Side-chain edits in a minibinder against a Burkholderiaceae DUF4952 protein

The target was a DUF4952 domain-containing protein from Burkholderiaceae, and the sequence used may be a single domain of it.

Target sequence: MKWLVNAMLSCCLAVVSAGTTSHAGETSNVHAKTVQRQPSLACGNHCDERPEPPLSCGDYLKQIGRQHWKLTFLKCKPVMMDAPKIPGFEAIYRVDGSHLDEVDTWLTTWADWKRLRFSCCQWDAPEGFYRDKSGSEYIINMGADAYVNGHMIDQRKDFAKLPFAILTVTHYLYSP

Starting design, a helical minibinder of 68 residues: MKKLSFEENKKEYERLLKKYRKMAKEAGDENAKIMADLIEEFVVDTGGNYERAVEILRKLIKTEEAQQ

Structure prediction before any mutation:
């Protein structure tokens, strides 16, 4: 529980704080442009012309036709973006470490996803983005605790040693 | 798509939020109950952005109706 919360908070914090951490050859700074510009990309000049999506909390990957057989849907829950406060729904999935590289690569084939990177003491990536055919927009995050049984798993080739990663797909109901 | 005034959006927001909460209660939809609270928090936090809350509530109500 604490680790899962920390991993999810780290993904959210990375999004929130991406504009403030810029040191050290780590790519945690996908620049505020990723965080701050996603809302404008989501809405653009054609927001009023997009079909209204029917929404409930659920398996968003299934709903948008982006399923992967190595993903386990865990649950969906209401969430609130912290700043600005924007309500949304978040679908949560588990990825076995043995399939993590496959899923990480698969995300790049359909989403704006930069792939996992190691920074002590987790694997994460800048917030990903996908806009489906209806114009609905999804924020994608994935992460894993790199510290396993007293050892730091810091190489992609060793992903199979990670017990799992958490993938989240979030649909915010308002784009500023 | 007629644009509503601030006061019209406020009245519509209050109506839709009440409707959505009623639908969530009758369906036993705990996620919808929580979302209604988050929308109210959004309205307070934005100092009364009723127009956007109305847009959100309309989508949520449409979805909740389709589940019945």
């Amino acid at each position: 529980m604490k680790w899962l919360v920390n991993a999810m908070l780290s993904c959210c914090l990375a999004v929130v704080s991406a504009g403030t951490t810029s040191h050290a050859g780590e790519t945690s700074n996908v620049h505020a442009k990723t965080v701050q510009r996603q809302p404008s990309l989501a809405c653009g000049n054609h927001c009023d012309e997009r079909p209204e999506p029917p929404l409930s909390c659920g398996d968003y990957l299934k709903q948008i036709g982006r399923q992967h057989w190595k993903l386990t849907f865990l649950k969906c829950k209401p969430v609130m973006m912290d700043a600005p406060k924007i309500p949304g729904f978040e679908a949560i999935y588990r990825v076995d470490g043995s399939h993590l590289d496959e899923v990480d690569t698969w995300l790049t084939t359909w989403a704006d996803w930069k792939r996992l990177r190691f920074s002590c003491c987790q694997w994460d990536a800048p917030e990903g983005f996908y806009r489906d055919k209806s114009g609905s927009e999804y924020i994608i995050n994935m992460g894993a605790d790199a510290y396993v049984n007293g050892h730091m798993i810091d190489q992609r080739k060793d992903f199979a040693k990670l017990p799992f990663a958490i993938l989240t797909v979030t649909h915010y109901l308002y784009s500023p | 798509m007629k644009k509503l005034s601030f006061e019209e959006n406020k009245k519509e927001y209050e109506r839709l939020l009440k409707k959505y909460r009623k639908m969530a209660k009758e369906a036993g939809d705990e996620n919808a109950k929580i979302m209604a609270d988050l929308i109210e928090e959004f309205v307070v936090d934005t100092g009364g952005n009723y127009e956007r809350a109305v847009e959100i509530l309309r989508k949520l109500i449409k979805t909740e109706e389709a589940q019945q």

The site combined target strand residues, including Pro78, Val79, Met80, Pro87 and Phe89, with loop residues such as Leu55, Ser56, Lys85, Leu173 and Tyr174. The binder met this largely nonpolar surface with its second and third helices. All structures and binding effects described here came from computation, not experiment. Every edit was made in the binder, and each trial was compared with the running best, initially the starting design.

Trial 1 was M35L+L38F+T63S. In the second helix, Met35 lay against the target's Pro87, Gly88, Phe89 and Leu173, and Leu38 against Pro78, Val79 and Met80. In the third, Thr63 touched target residues Pro54 to Ser56 and hydrogen-bonded to the Leu55 backbone. The combination was computed to be strongly unfavorable. No reliable bound arrangement emerged, perhaps because a branched leucine and a bulky ring fitted the strands poorly, although no edit could be singled out.

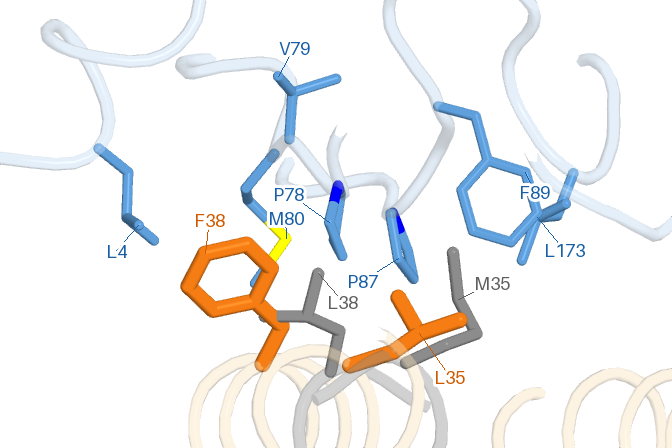
M35L+L38F near target Pro78, Met80, Pro87 and Phe89, with old side chains gray, new ones orange and target residues blue. Each close-up shows one of several predicted models, with close polar atoms joined by dashes; the text follows the consensus of the predictions, so the two can differ.

Trial 2, N31Q+F42E, changed two second-helix residues: Asn31, which touched the target's Cys57 and Pro78, and Phe42, which rested on its Pro87 and Tyr174. The computed effect was unfavorable. Both replacements kept those partners, and Gln31 added a hydrogen bond to the target's Cys76 backbone. Binder Leu38 gained Pro87, while Leu60 lost Leu173. Placing a carboxylate against nonpolar rings may have cost more than the new bond returned.

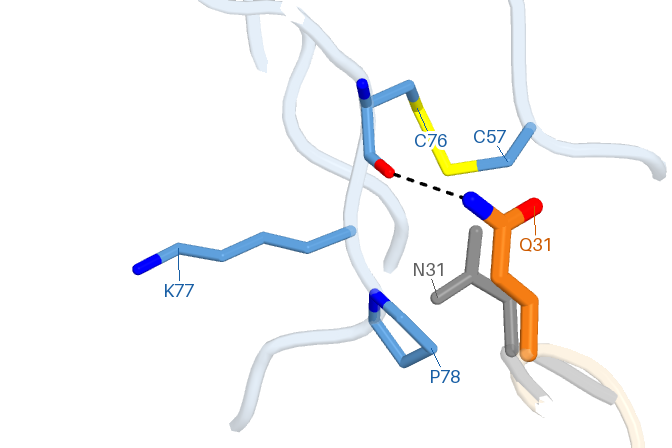
N31Q beside target Cys57, Cys76, Lys77 and Pro78.

Trial 3 made the charge-preserving edits D45E+R52K. Asp45, in the second helix, lay against target Lys85, and Arg52, in the third, against target Tyr174. The pair was computed to be favorable and became the running best. Glu45 and Lys52 touched the same partners as before, so the contacts did not explain the gain or show which edit supplied it.

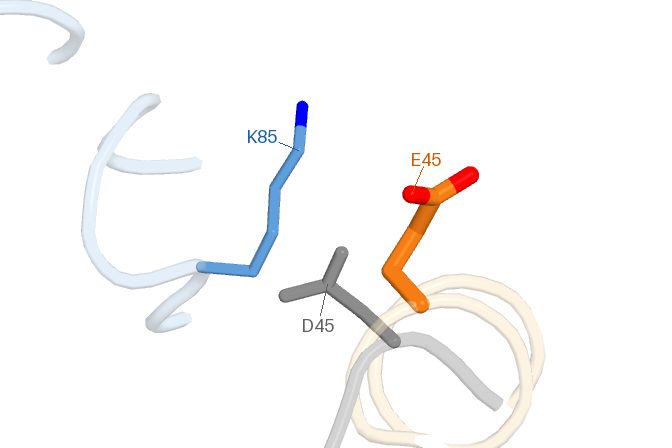
D45E beside target Lys85.

Trial 4 was T63R alone. Thr63 now touched the target's Pro54 and Leu55 and still bonded to the Leu55 backbone. This edit was computed to be strongly favorable and was carried forward. Arg63 stayed against Leu55, hydrogen-bonded to target Ser56 and formed a salt bridge with target Glu52, while binder Met35 gained Pro78. A longer side chain with a polar tip probably suited this loop by covering the leucine and reaching the polar groups around it.

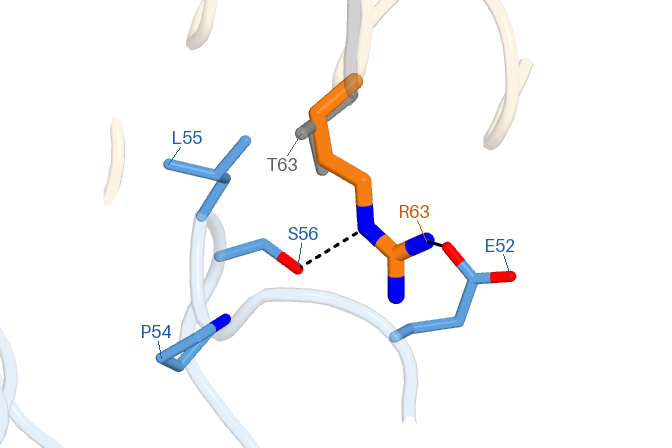
T63R with target Glu52, Pro54, Leu55 and Ser56.

In trial 5, M35E+L38A+L60M, the edits fell on Met35 and Leu38, which covered the target's strands, and on third-helix Leu60, which touched its Leu55, Phe89 and Leu173. The result was computed to be highly unfavorable, and the binder had no dependable placement. Burying a charge at position 35 and leaving a cavity at 38 were both plausible causes.

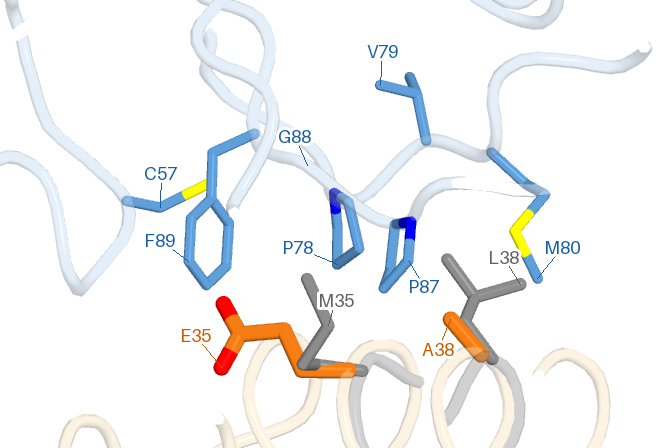
M35E+L38A laid onto the earlier design's pose, near target Pro78, Met80, Pro87 and Phe89.

Trial 6, K52G, removed the side chain that lay along target Tyr174. It was computed to be unfavorable. Gly52 hardly reached the ring, and although binder Asn49 gained a hydrogen bond to that tyrosine, Lys59 and Leu60 lost touch with target Leu55. The lysine's hydrocarbon stem had probably provided useful cover for the ring, and glycine may also have loosened the helix.

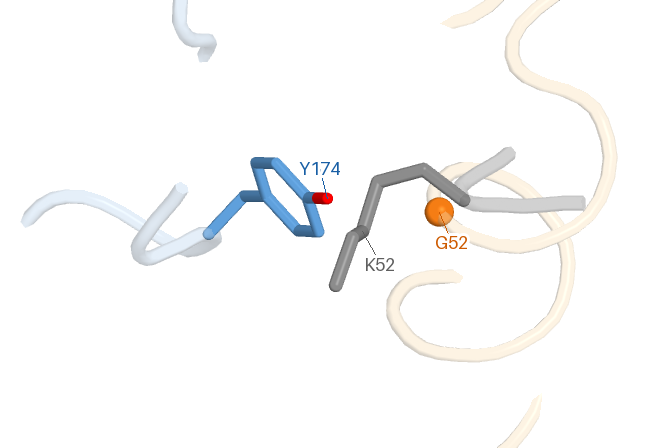
K52G beside target Tyr174.

Trial 7 was I34T, at a second-helix residue whose only partner was target Pro78. The edit was computed to be roughly neutral and was not kept. Thr34 still touched the proline, suggesting that a smaller branched side chain was enough for this contact.

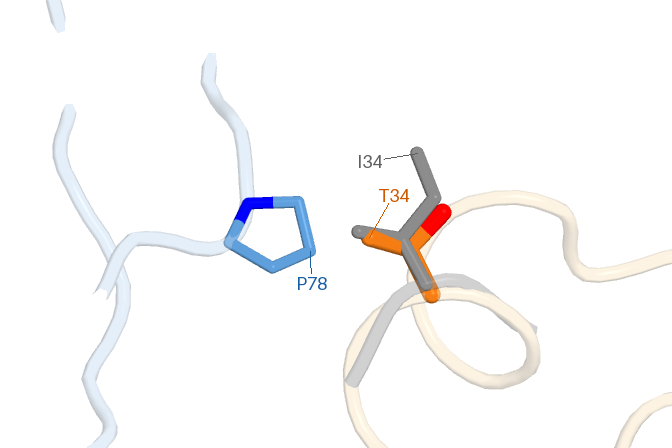
I34T beside target Pro78.

Trial 8 combined M35L+E41F+R63N. Met35 spanned the target's strands and Leu173, Glu41 in the second helix touched target Met80, and Arg63 held the Glu52 loop. The computed outcome was strongly unfavorable. Leu35 retained only Phe89 and Leu173, Phe41 stayed on Met80, and Asn63 kept Leu55 without either polar bond. The binder shifted, its Asn31 leaving Pro78 and bonding to the backbone of target Leu55 and Cys57. Shorter reach at both 35 and 63 may have let it slide.

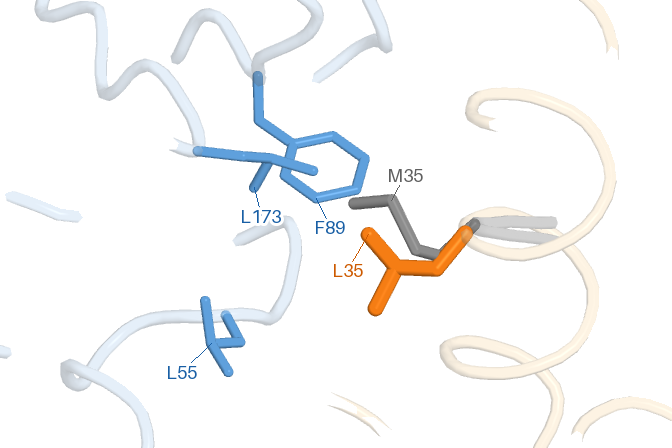
M35L with target Leu55, Phe89 and Leu173, the old binder laid onto the new pose.

Trial 9, K59G+R63M, altered third-helix Lys59, which rested on target Leu55, along with Arg63 and its bonds to target Glu52 and Ser56. Together the edits were computed to be very unfavorable. Gly59 only grazed Pro54, Met63 only grazed Pro54 and Ser56, and binder Asn31 lost Cys57. Neither replacement offered a polar tip or covered Leu55, which probably left the loop poorly held.

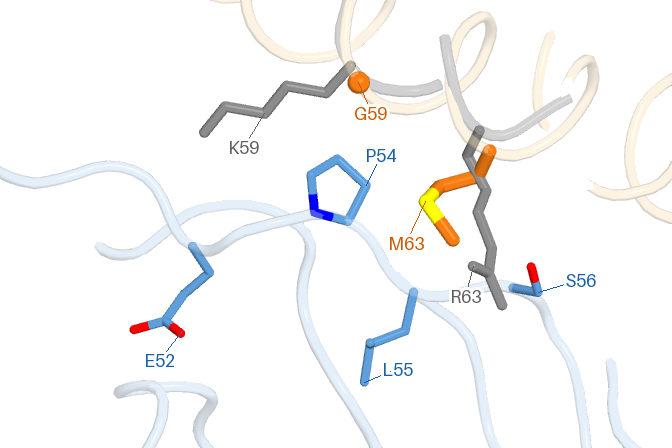
K59G+R63M with target Glu52, Pro54, Leu55 and Ser56.

Trial 10 was I34Q+L60V. Ile34 touched target Pro78, while Leu60 sat among the target's Leu55, Phe89 and Leu173. A large unfavorable effect was computed, with no trustworthy model of the complex. Valine is shorter than leucine and less suited to a helix, so it may have underfilled this patch, though the glutamine could also have contributed.

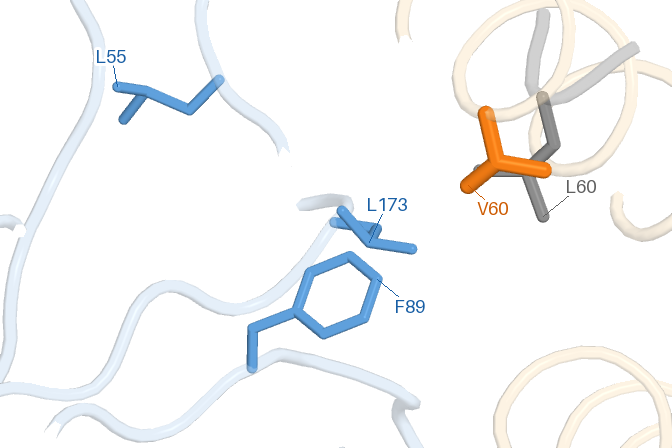
L60V among target Leu55, Phe89 and Leu173.

Trial 11 joined N31D+K52G+R58E. Asn31 touched target Cys57 and Pro78, Lys52 lay on Tyr174, and third-helix Arg58 had no lasting target partner. The set was computed to be strongly unfavorable. The binder moved, Asp31 kept only Pro78, Arg63 lost Leu55, and Glu58 remained uninvolved. Gly52 again all but left Tyr174, which bonded to binder Asn49. Since K52G alone had cost less, the added negative charges probably compounded the loss.

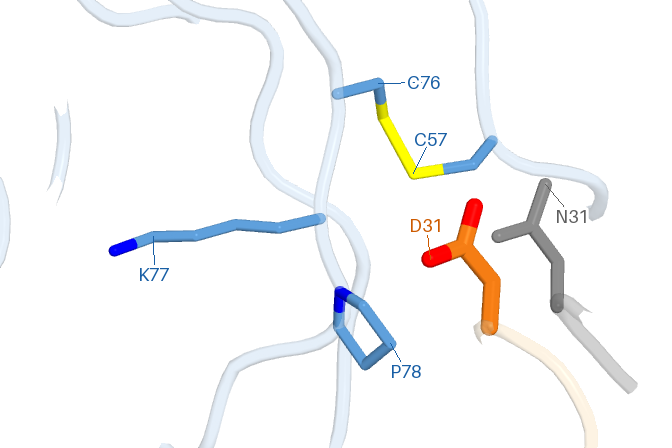
N31D near target Cys57, Cys76, Lys77 and Pro78.

Trial 12, E41R+K52R+R63F, replaced the residues touching target Met80, Tyr174 and the Glu52 loop, respectively. It was computed to be highly unfavorable. Arg41 and Arg52 kept their partners, and Phe63 lay across Pro54, Leu55 and Ser56 without polar bonds. Binder Glu45 gained a salt bridge to Lys85, but Leu38 lost Met80 and Lys59 lost Leu55. Nonpolar contact alone may have been insufficient at position 63, although the other edits confounded this reading.

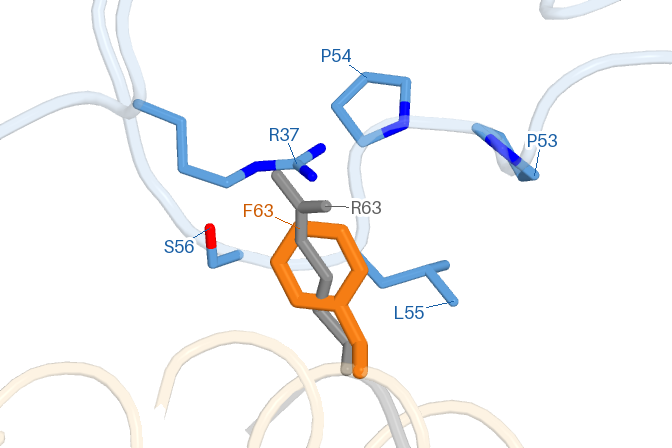
R63F near target Pro53, Pro54, Leu55 and Ser56, the old binder laid onto the new pose.

Trial 13 paired I34E+R63V, changing the isoleucine on target Pro78 and the arginine bonded to target Glu52 and Ser56. The computed effect was again strongly unfavorable. Glu34 still touched Pro78, Val63 touched Pro51, Leu55 and Ser56, and binder Leu60 lost Leu55. Valine's inability to hydrogen-bond through its side chain, or a charge beside the proline, could account for the result.

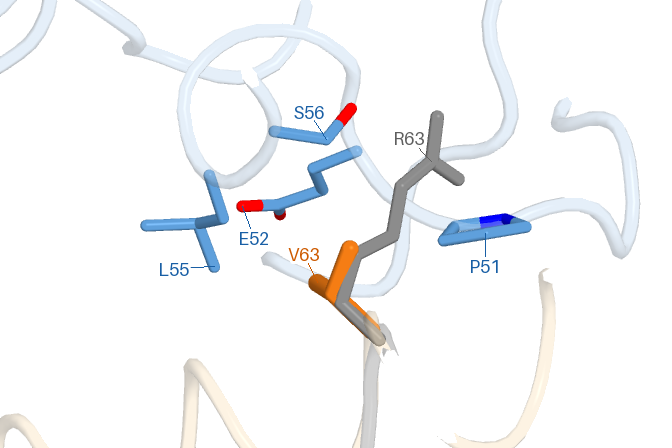
R63V with target Pro51, Glu52, Leu55 and Ser56.

Trial 14 was E41Q+K52D+I56N. Glu41 touched target Met80, Lys52 covered Tyr174, and third-helix Ile56 nestled against Pro87, Leu173 and Tyr174. These edits were computed to be very unfavorable. In a shifted pose, Gln41 and Asp52 had no persistent partners, while Asn56 touched Pro87 and hydrogen-bonded to Tyr174. Binder Phe42 lost both Pro87 and Tyr174, and Met35 lost Leu173. The new bond apparently could not replace the nonpolar packing around the tyrosine.

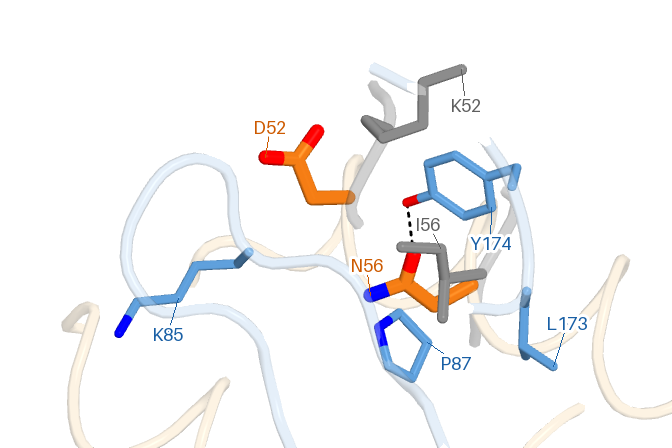
K52D+I56N with target Lys85, Pro87, Leu173 and Tyr174.

Trial 15 made I34E+F42I+R63I. Ile34 touched target Pro78, Phe42 lay against Lys85, Pro87 and Tyr174, and Arg63 engaged Glu52, Leu55 and Ser56. The variant was computed to be strongly unfavorable and yielded no credible docking. Losing the aromatic ring and the loop's polar bonds together may have weakened separate parts of the interface.

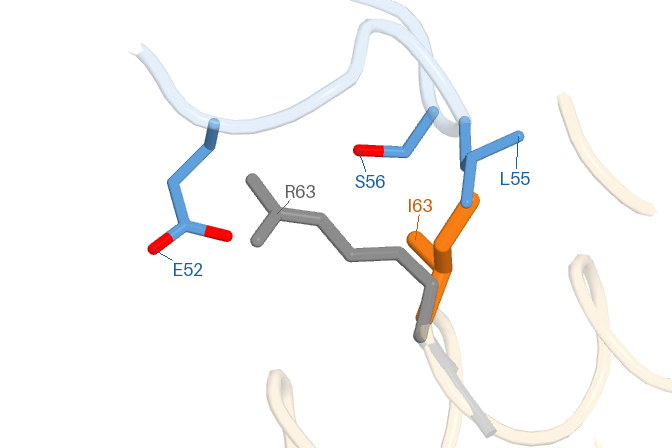
R63I laid onto the earlier design's pose, near target Glu52, Leu55 and Ser56.

Trial 16 was F6Y+I34T+R63H. Phe6, in the first helix, made no regular target contact, Ile34 touched target Pro78, and Arg63 engaged Glu52, Leu55 and Ser56. The combination was computed to be favorable and became the running best. Tyr6 stayed out of the interface and Thr34 kept Pro78. His63 retained Leu55 and the hydrogen bond to Ser56 but not the salt bridge, and binder Lys59 lost Leu55. The salt bridge thus appeared dispensable. I34T alone had been neutral, but the contacts neither explained the gain nor assigned it to one edit.

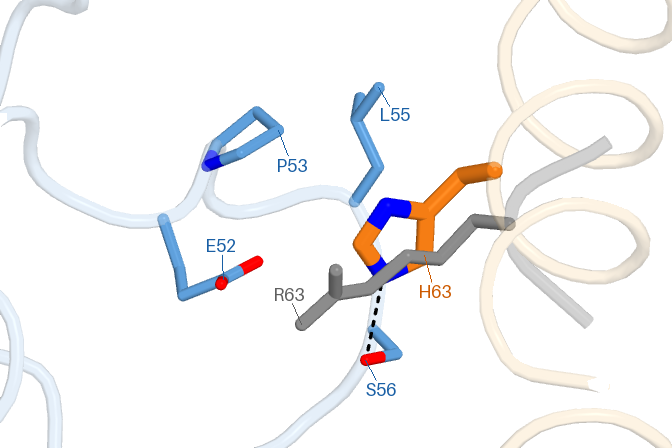
R63H with target Glu52, Pro53, Leu55 and Ser56.

Trial 17, N31D+I56A+H63R, changed Asn31 on target Cys57 and Pro78, Ile56 on Pro87, Leu173 and Tyr174, and His63 on Leu55 and Ser56. It was computed to be strongly unfavorable, and the binding geometry was left uncertain. Arginine had served well at 63 before, so the gap left by alanine or the charge at 31 seemed the likelier cause.

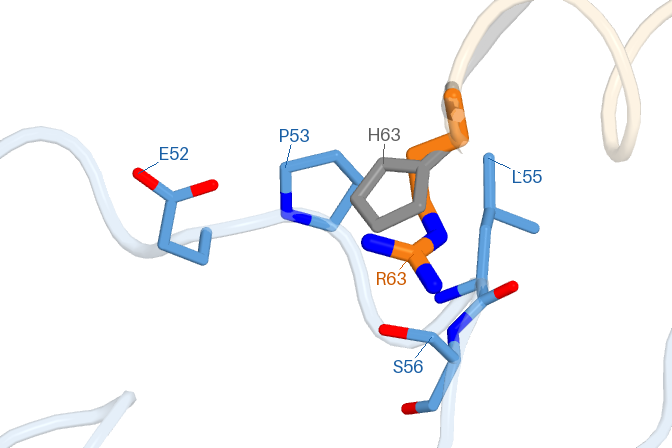
H63R laid onto the earlier design's pose, near target Glu52, Pro53, Leu55 and Ser56.

The overall best design came from trial 16 and differed from the start by F6Y+I34T+D45E+R52K+T63H. It was computed to be far more favorable than the starting design, with a confidently predicted interface in which binder Lys59 also hydrogen-bonded to the target's Leu173 backbone.

Final design: MKKLSYEENKKEYERLLKKYRKMAKEAGDENAKTMADLIEEFVVETGGNYEKAVEILRKLIKHEEAQQ

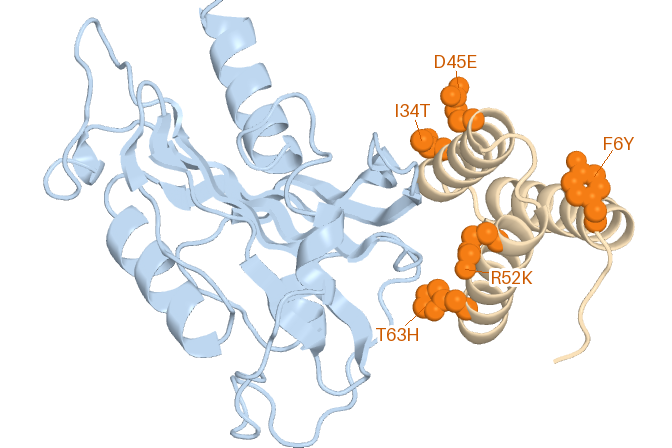
The final complex, with the target pale blue, the binder pale orange and side chains that differ from the start as orange spheres.

The predictions favored a nonpolar center made of binder Met35, Leu38, Phe42, Ile56 and Leu60, covering the target's strands and its Leu55, Leu173 and Tyr174. Every variant that shrank, reshaped or added polarity to this center fared worse, although each carried other edits too. At binder position 63, they favored histidine or arginine, which could both rest on target Leu55 and hydrogen-bond to Ser56. At 52 they favored a long side chain such as lysine against target Tyr174, accompanied by Glu45 beside target Lys85. Position 34 accepted isoleucine or threonine, and position 31 was best left as asparagine. The predictions argued against glycine at 52 and, less directly, against acidic residues at 31, 34, 35 or 42, purely nonpolar residues at 63, and giving up central packing for an extra hydrogen bond.